# Recognizing a nonpolar patch on the resolvase RecU

A patch of exposed aromatic and aliphatic side chains, edged with charges, poses a double problem: a binder must cover the oily surface closely while accommodating the polar groups around it. The site considered here, on the Holliday junction resolvase RecU from *Mesomycoplasma hyopneumoniae*, is of this kind. Structures and outcomes alike are computed, and none has been confirmed by experiment.

Target sequence: MFFPIFSFFLPKSEKKLNMLYMNHKNRGMFLEKIINNTIEFYCENGIGIFHKKNLDISFKAVSKDLAVNDAFIFKKSTVDYYGIYKGIFVAFEAKSTNENVLNLKQIPEHQLSYLQKIREHFGCAFFIIFFKQLEKFYIVSIDKINLSWKSIPVAFLQKEGFEIPLTYPGIIDFIGYIDQMI

Starting binder, a helical miniprotein of 69 residues: MLWRRWRRRRRGRGGRRLPDSTIEELLDLVDELTSGMSEDQKRRYREEIKEDPDAELIVEFIEILKEMQ

Structure prediction before any mutation:
Amino acid sequence: MFFPIFSFFLPKSEKKLNMLYMNHKNRGMFLEKIINNTIEFYCENGIGIFHKKNLDISFKAVSKDLAVNDAFIFKKSTVDYYGIYKGIFVAFEAKSTNENVLNLKQIPEHQLSYLQKIREHFGCAFFIIFFKQLEKFYIVSIDKINLSWKSIPVAFLQKEGFEIPLTYPGIIDFIGYIDQMI
Amino acid sequence: MLWRRWRRRRRGRGGRRLPDSTIEELLDLVDELTSGMSEDQKRRYREEIKEDPDAELIVEFIEILKEMQ
């Protein structure tokens, strides 16, 4: 779902409100927006099928408040994104950080375990990481990291991973790096 | 190019060619927003936008660049 991408054409007061909303709320959703643009591009062009995992889909009624609480409790054990590419199952986590490291201890252990299981079944499993202060995106296969580490510094990703540039009109074209993992 | 085909589908509902002066103003704004990037990256953005200018996509890209900062 697109937030008002056309805020440029709104009255100035509404544009300021949308900017404030995007700066405050979208700090945690910017990477998600970019990846959603990217996987929509892949799906529509027959490159691969990818979906964002939807966690709170079939809870009972009173779902407005209870869905938020129950979704947190029943947000269980899979990754943010999954798909199929060239016949291979793909799963990955997308994380943003204000630091120059990715803190692995903040990632639920069951999500890390799921990525390991995908690799054990010959699937493709990786992280996409956005470093907000650097304004840079990286991709790294879980094969390159020890999931028992406390953190992954950006310097490690510069050596063992790949930077993905932001490409007009607003995607990070990660599929070429998957080809290297297969 | 795969992303060019995707852009055309999004534009198929009425893409309009912008005046050259408006395109240059948008490119200058992109240059300002990407001032911390390499010259190669900035040149690539200019080339990509000029090759198939679309007001909706350019504005969307500008908003993404602002949000990234």
């Amino acid at each position: 779902m697109f937030f008002p991408i056309f805020s440029f054409f709104l009255p100035k007061s509404e544009k300021k409100l949308n900017m404030l909303y995007m700066n405050h709320k979208n700090r945690g959703m910017f990477l998600e927006k970019i990846i959603n643009n990217t996987i929509e591009f892949y799906c529509e062009n027959g490159i691969g099928i990818f979906h964002k995992k939807n966690l709170d889909i079939s809870f009972k009624a009173v779902s407005k408040d209870l869905a938020v609480n129950d979704a947190f409790i029943f947000k269980k054990s899979t990754v943010d994104y999954y798909g199929i590419y060239k016949g291979i199952f793909v799963a990955f986590e997308a994380k943003s950080t204000n630091e120059n490291v990715l803190n692995l201890k903040q990632i639920p252990e069951h999500q890390l375990s799921y990525l390991q299981k995908i690799r054990e079944h010959f699937g493709c499993a990786f992280f996409i990481i956005f470093f907000k202060q650097l304004e840079k995106f990286y991709i790294v296969s879980i094969d390159k990291i020890n999931l028992s580490w406390k953190s992954i510094p950006v310097a490690f990703l510069q050596k063992e991973g790949f930077e993905i540039p932001l490409t007009y009109p607003g995607i990070i074209d990660f599929i070429g790096y998957i080809d290297q993992m297969i | 190019m795969l992303w060019r085909r995707w852009r055309r589908r999004r534009r198929g509902r009425g893409g309009r060619r912008l005046p050259d002066s408006t395109i240059e103003e948008l490119l200058d704004l992109v240059d300002e927003l990407t001032s911390g990037m390499s010259e190669d990256q900035k040149r690539r953005y200019r080339e990509e936008i000029k090759e198939d200018p679309d007001a909706e996509l350019i504005v969307e890209f500008i908003e993404i660049l602002k949000e990234m900062q």

The binder's first helix lies against target F41 and E44, and its fourth against target F30 and I34. These two helices and the third also meet the target loop running from L166 to G170. Substitutions always refer to the binder, and each mutant is built on, and compared with, the best design so far.

## The first helix and its partners in the fourth

In the R7→W + L57→M mutant, the predicted interaction with the target is strengthened. R7 lay against target Y168 and P169; the tryptophan reaches N37, P169 and G170, while binder R4 takes up Y168 and binder R10 gains a hydrogen bond to target N37. M57 keeps the leucine's contacts with Y168 and P169. A flat indole plausibly covers this stretch of loop better than a flexible, charged chain, though the substitutions are not separated. Both are carried forward.

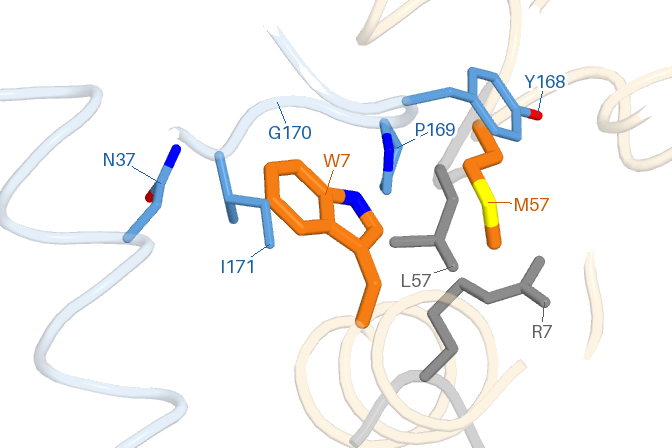
R7→W + L57→M near target N37, Y168, P169 and G170, with old side chains gray, new ones orange and target residues blue. In every panel, a dashed line is a polar contact in that particular model; the text counts only contacts that most of the models share.

When W3→I + Q69→R is applied, binding should strengthen. Isoleucine gives up the tryptophan's contact with target D173 but keeps F41 and I171, suggesting that a compact hydrocarbon suffices here. At the binder's C terminus, R69 still touches target E135, and its positive charge may suit that acidic neighbor. Both substitutions are retained.

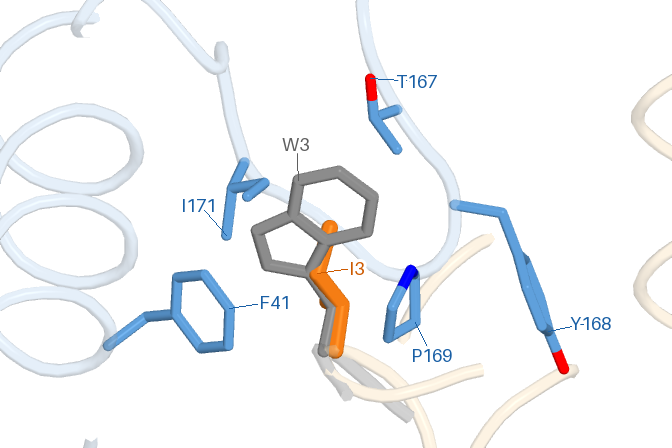
W3→I near target F41 and I171, with the old binder laid onto the new pose.

Carrying I3→Y + M68→W, the binder is predicted to be greatly impaired. Y3 still meets target F41 and I171, and W68 meets the methionine's partners, F30, F130, E135, F137 and L166. However, the binder shifts, losing its E67 salt bridge to target K33 and its R10 hydrogen bond to N37. One or both rings may be too bulky, and the pair is dropped.

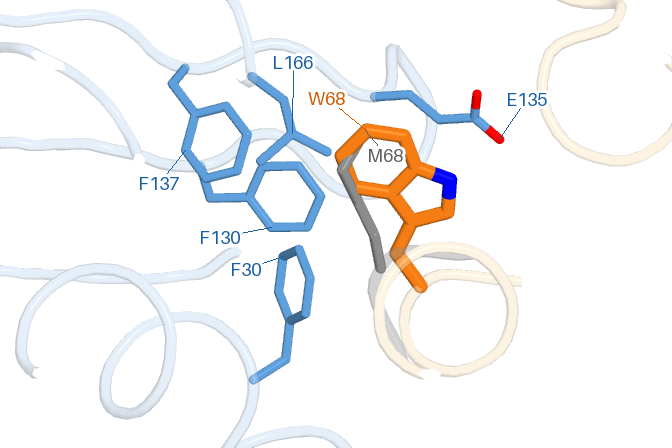
M68→W among target F30, F130, E135, F137 and L166, with the old binder laid onto the new pose.

Swapped into the best design so far, L2→V + I3→V makes little difference to predicted binding. Both valines keep touching target F41, and V3 keeps I171. Slightly smaller hydrocarbons apparently serve about as well, but the pair is not adopted.

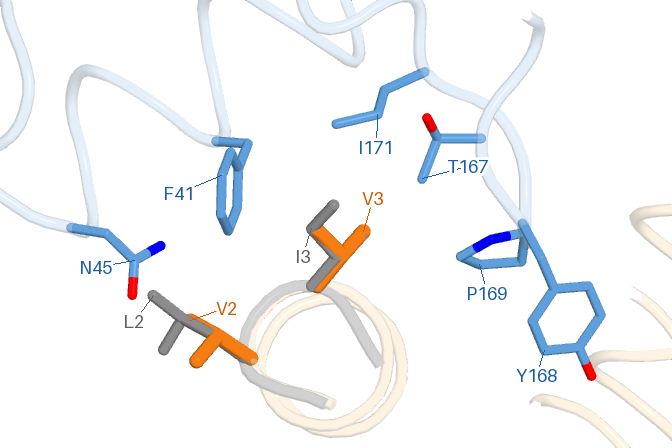
L2→V + I3→V near target F41 and I171.

In the model, I58→G + E63→A seems to leave complex formation essentially unaffected. Position 58 only grazes target Y168 before and after, and position 63 has no consistent partner in either form, so there is little to lose. Neither substitution is kept.

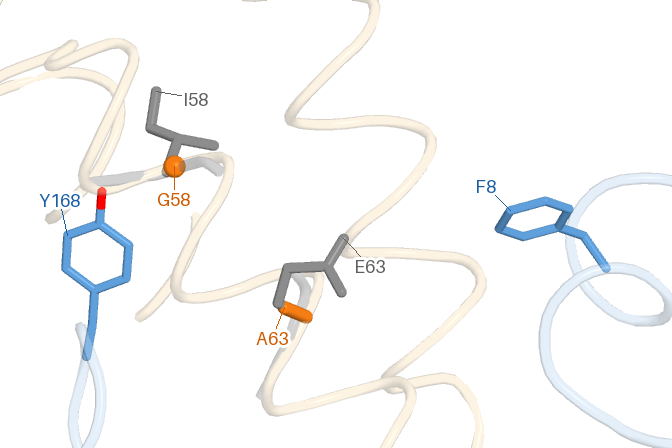
I58→G + E63→A, shown with target F8 and Y168.

For the W7→Q + E67→S mutant, the interface is expected to bind far worse. Glutamine hydrogen-bonds to the backbone of target Y168 and touches P169, but loses the indole's contacts with N37 and G170. Serine stays beside target F30 yet cannot replace the salt bridge to K33, and the binder moves. Either loss could be responsible, and the mutant is set aside.

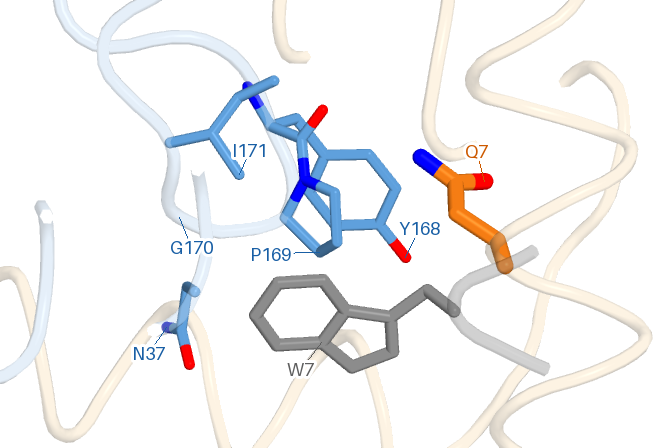
W7→Q near target N37, Y168, P169 and G170.

With W7→R + E32→S, the computed interaction is weakened. The restored arginine touches target Y168 and P169 and hydrogen-bonds to the Y168 backbone, but gives up N37 and G170. Position 32, in the binder's second helix, has no regular target contact either way. The likeliest reading is that a backbone hydrogen bond does not compensate for the indole's coverage, and the pair is discarded.

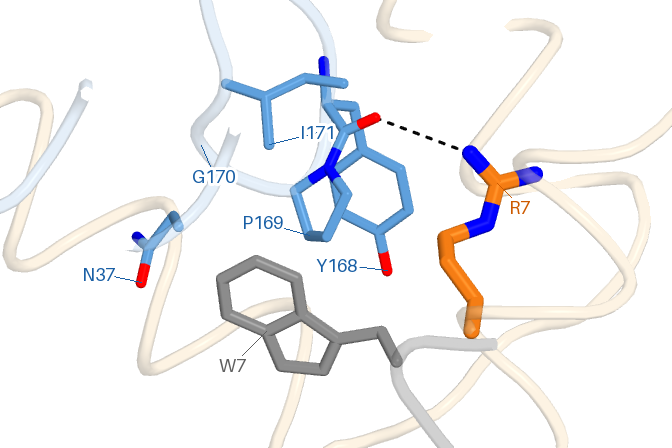
W7→R beside target N37, Y168, P169 and G170.

## The loop around Y168 and the flanking helices

When R10→E + F61→V is applied, binding should weaken sharply, and the model cannot place the binder reliably. R10 had a hydrogen bond to target N37 and a salt bridge to E40, which a glutamate would be expected to repel. F61 spanned target L166, Y168 and P169, a large surface for valine to cover. Neither substitution goes forward.

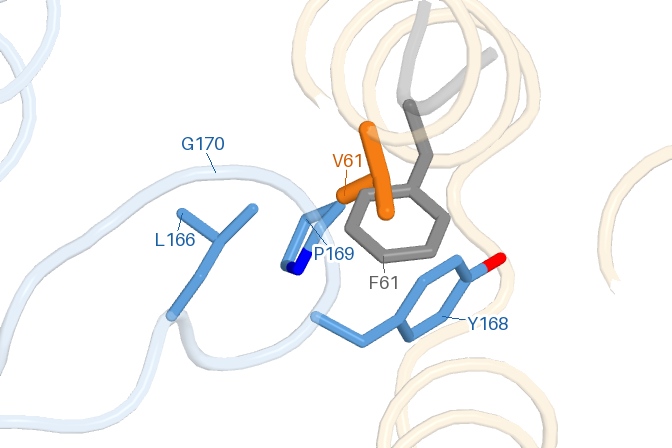
F61→V near target L166, Y168 and P169, with the mutant laid onto the earlier design's pose.

Carrying R4→L + F61→M, the binder is much poorer in predicted binding. L4 touches target Y168 as the arginine did, and M61 reaches L166, Y168 and P169, yet the binder settles differently. The retained contacts do not explain the loss; perhaps flexible methionine seats the loop less firmly than a rigid ring. The pair is rejected.

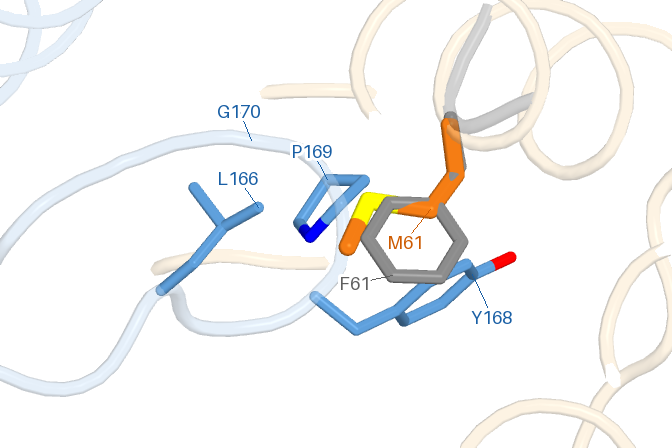
F61→M near target L166, Y168 and P169, with the old binder laid onto the new pose.

Introducing L26→Y + I64→V severely impairs modelled binding and leaves no trustworthy placement. I64 rested against target F30, I34 and L166, where a shorter valine could leave a gap. L26 had no persistent target contact, but a tyrosine there might disturb the packing of the binder's own helices. The causes cannot be separated, and both substitutions are dropped.

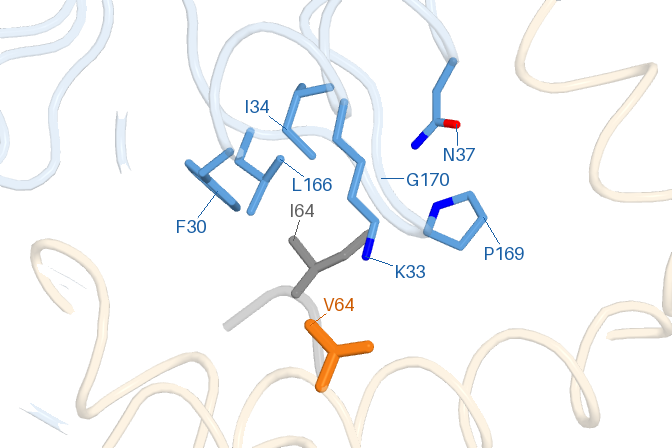
I64→V near target F30, I34 and L166, with the mutant laid onto the earlier design's pose.

Relative to the best design so far, I3→T + V59→G is predicted to disfavor complex formation. Threonine keeps target F41 and I171 but brings a hydroxyl to a nonpolar spot where similarly sized valine is tolerated. Position 59 has no lasting target contact, although glycine may loosen the fourth helix, and binder Y45 loses touch with target Y168. The pair is not kept.

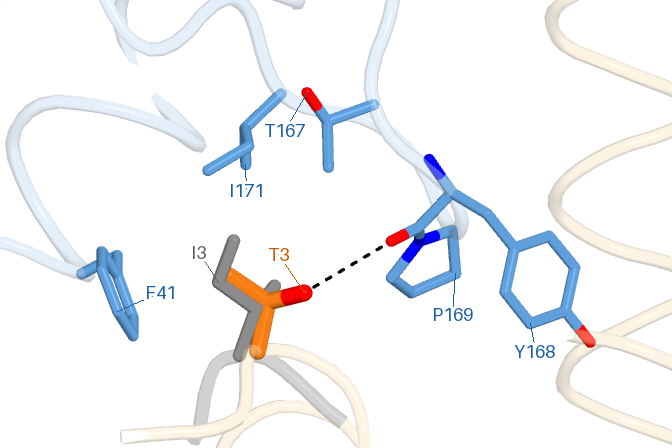
I3→T beside target F41 and I171.

For the E48→H + E63→Q mutant, the interface is computed to bind far worse. Histidine, in the third helix, lies against target Y168 just as glutamate did, and position 63 remains without a regular partner. The contacts offer no explanation, though both substitutions remove a negative charge. Both are discarded.

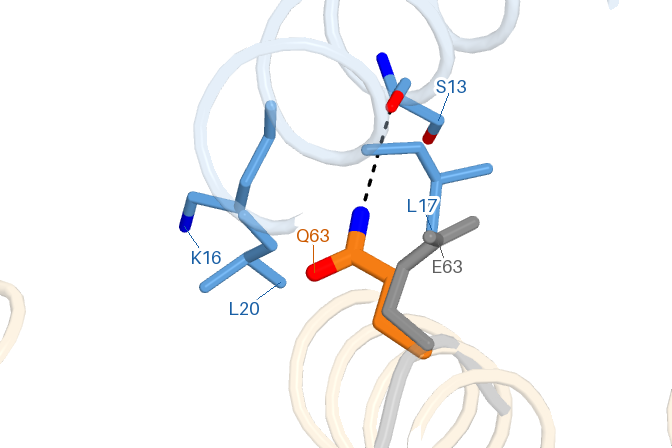
E63→Q with target S13, K16, L17 and L20, the old binder laid onto the new pose.

In the F61→H + L65→Y mutant, the predicted interaction is greatly weakened, and no dependable arrangement of the complex emerges. Histidine offers a smaller, more polar ring to target L166, Y168 and P169. L65 only brushed L166, and the larger tyrosine may crowd its surroundings. Neither is carried forward.

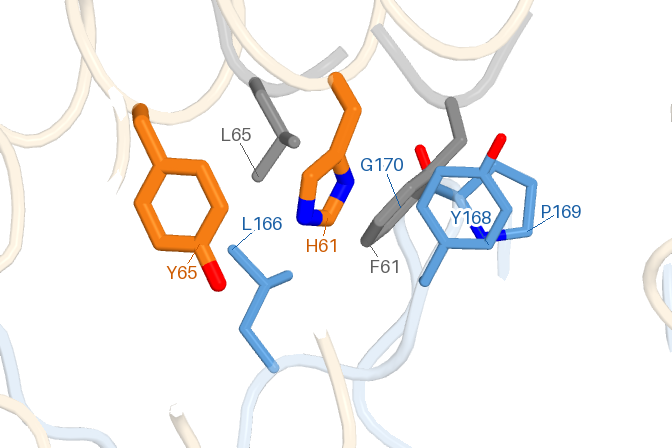
F61→H + L65→Y, shown with target L166, Y168, P169 and G170.

When L2→Y + F61→V is applied, binding should fall steeply. Y2 retains target F41, whereas V61 keeps Y168 and P169 but no longer reaches L166. The binder shifts, and its Y45 loses a hydrogen bond to the L166 backbone. This fits the idea that valine is too small to span the loop, although the tyrosine may contribute. The mutant is set aside.

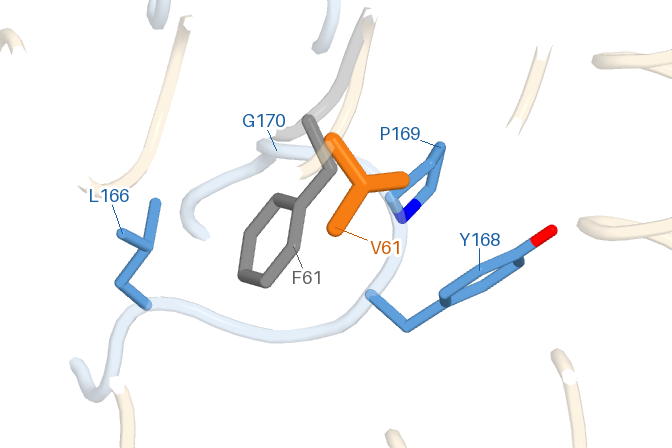
F61→V beside target L166, Y168 and P169.

## The rim at E135 and the center of the site

Carrying L26→A + M37→H, the binder is improved in predicted binding. M37, in a binder loop, had no stable partner, whereas histidine hydrogen-bonds to target E135. Binder Q41 also gains contact with target P165, while binder Y45 loses Y168. The new polar pairing is a plausible cause, but A26, which has no steady contact, could act through the binder's fold. Both substitutions are adopted.

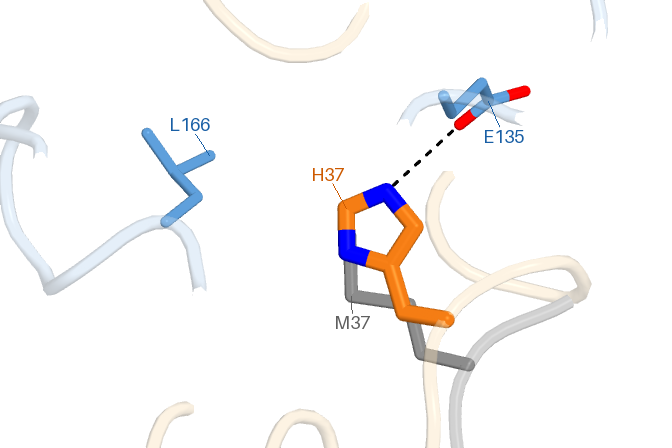
M37→H near target E135 and L166.

Swapped into that design, E48→V + F61→W is expected to impair binding heavily. V48 still touches target Y168. W61 adds T167 and G170 to the phenylalanine's three partners, while binder E67 loses a backbone hydrogen bond to target K132. Wider contact evidently need not mean a better fit: the indole may be oversized, or the loss of E48 may again be costly. The pair is dropped.

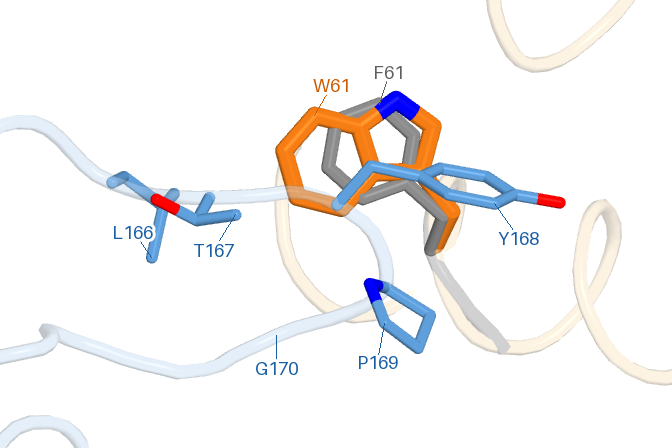
F61→W against the target loop from L166 to G170, with the old binder laid onto the new pose.

## What the site asks of a binder

The best design overall carries W3→I + R7→W + L26→A + M37→H + L57→M + Q69→R. Its interface is modelled with confidence, and its predicted binding is far better than that of the starting design.

Final sequence: MLIRRWWRRRRGRGGRRLPDSTIEEALDLVDELTSGHSEDQKRRYREEIKEDPDAEMIVEFIEILKEMR

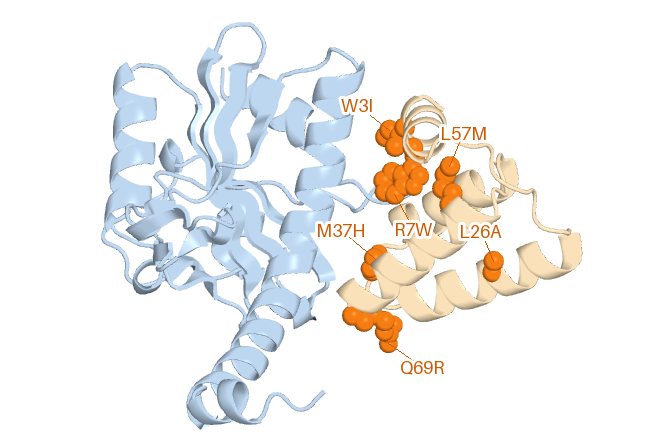
The whole final complex, with the target pale blue, the binder pale orange and side chains that differ from the start as orange spheres.

Because the substitutions come in pairs, preferences at single positions are inferences. The predictions favor closely fitted nonpolar cover: binder W7 across target N37, P169 and G170, and binder F61 against L166, Y168 and P169, with M57 alongside. Every mutant replacing F61, whether with a smaller, larger or more polar residue, fares much worse. Compact aliphatic residues suit binder positions 2 and 3 beside target F41, while I64 and M68 are best left covering the surface around target F30.

At the rim, the predictions favor complementary polar groups: binder R10 for target N37 and E40, binder E67 for target K33, and binder H37 for target E135. They also support keeping binder E48 beside target Y168. They argue against exchanging W7 for a polar chain, putting a hydroxyl at position 3, reversing the charge at position 10, or adding bulk at positions 61 and 68.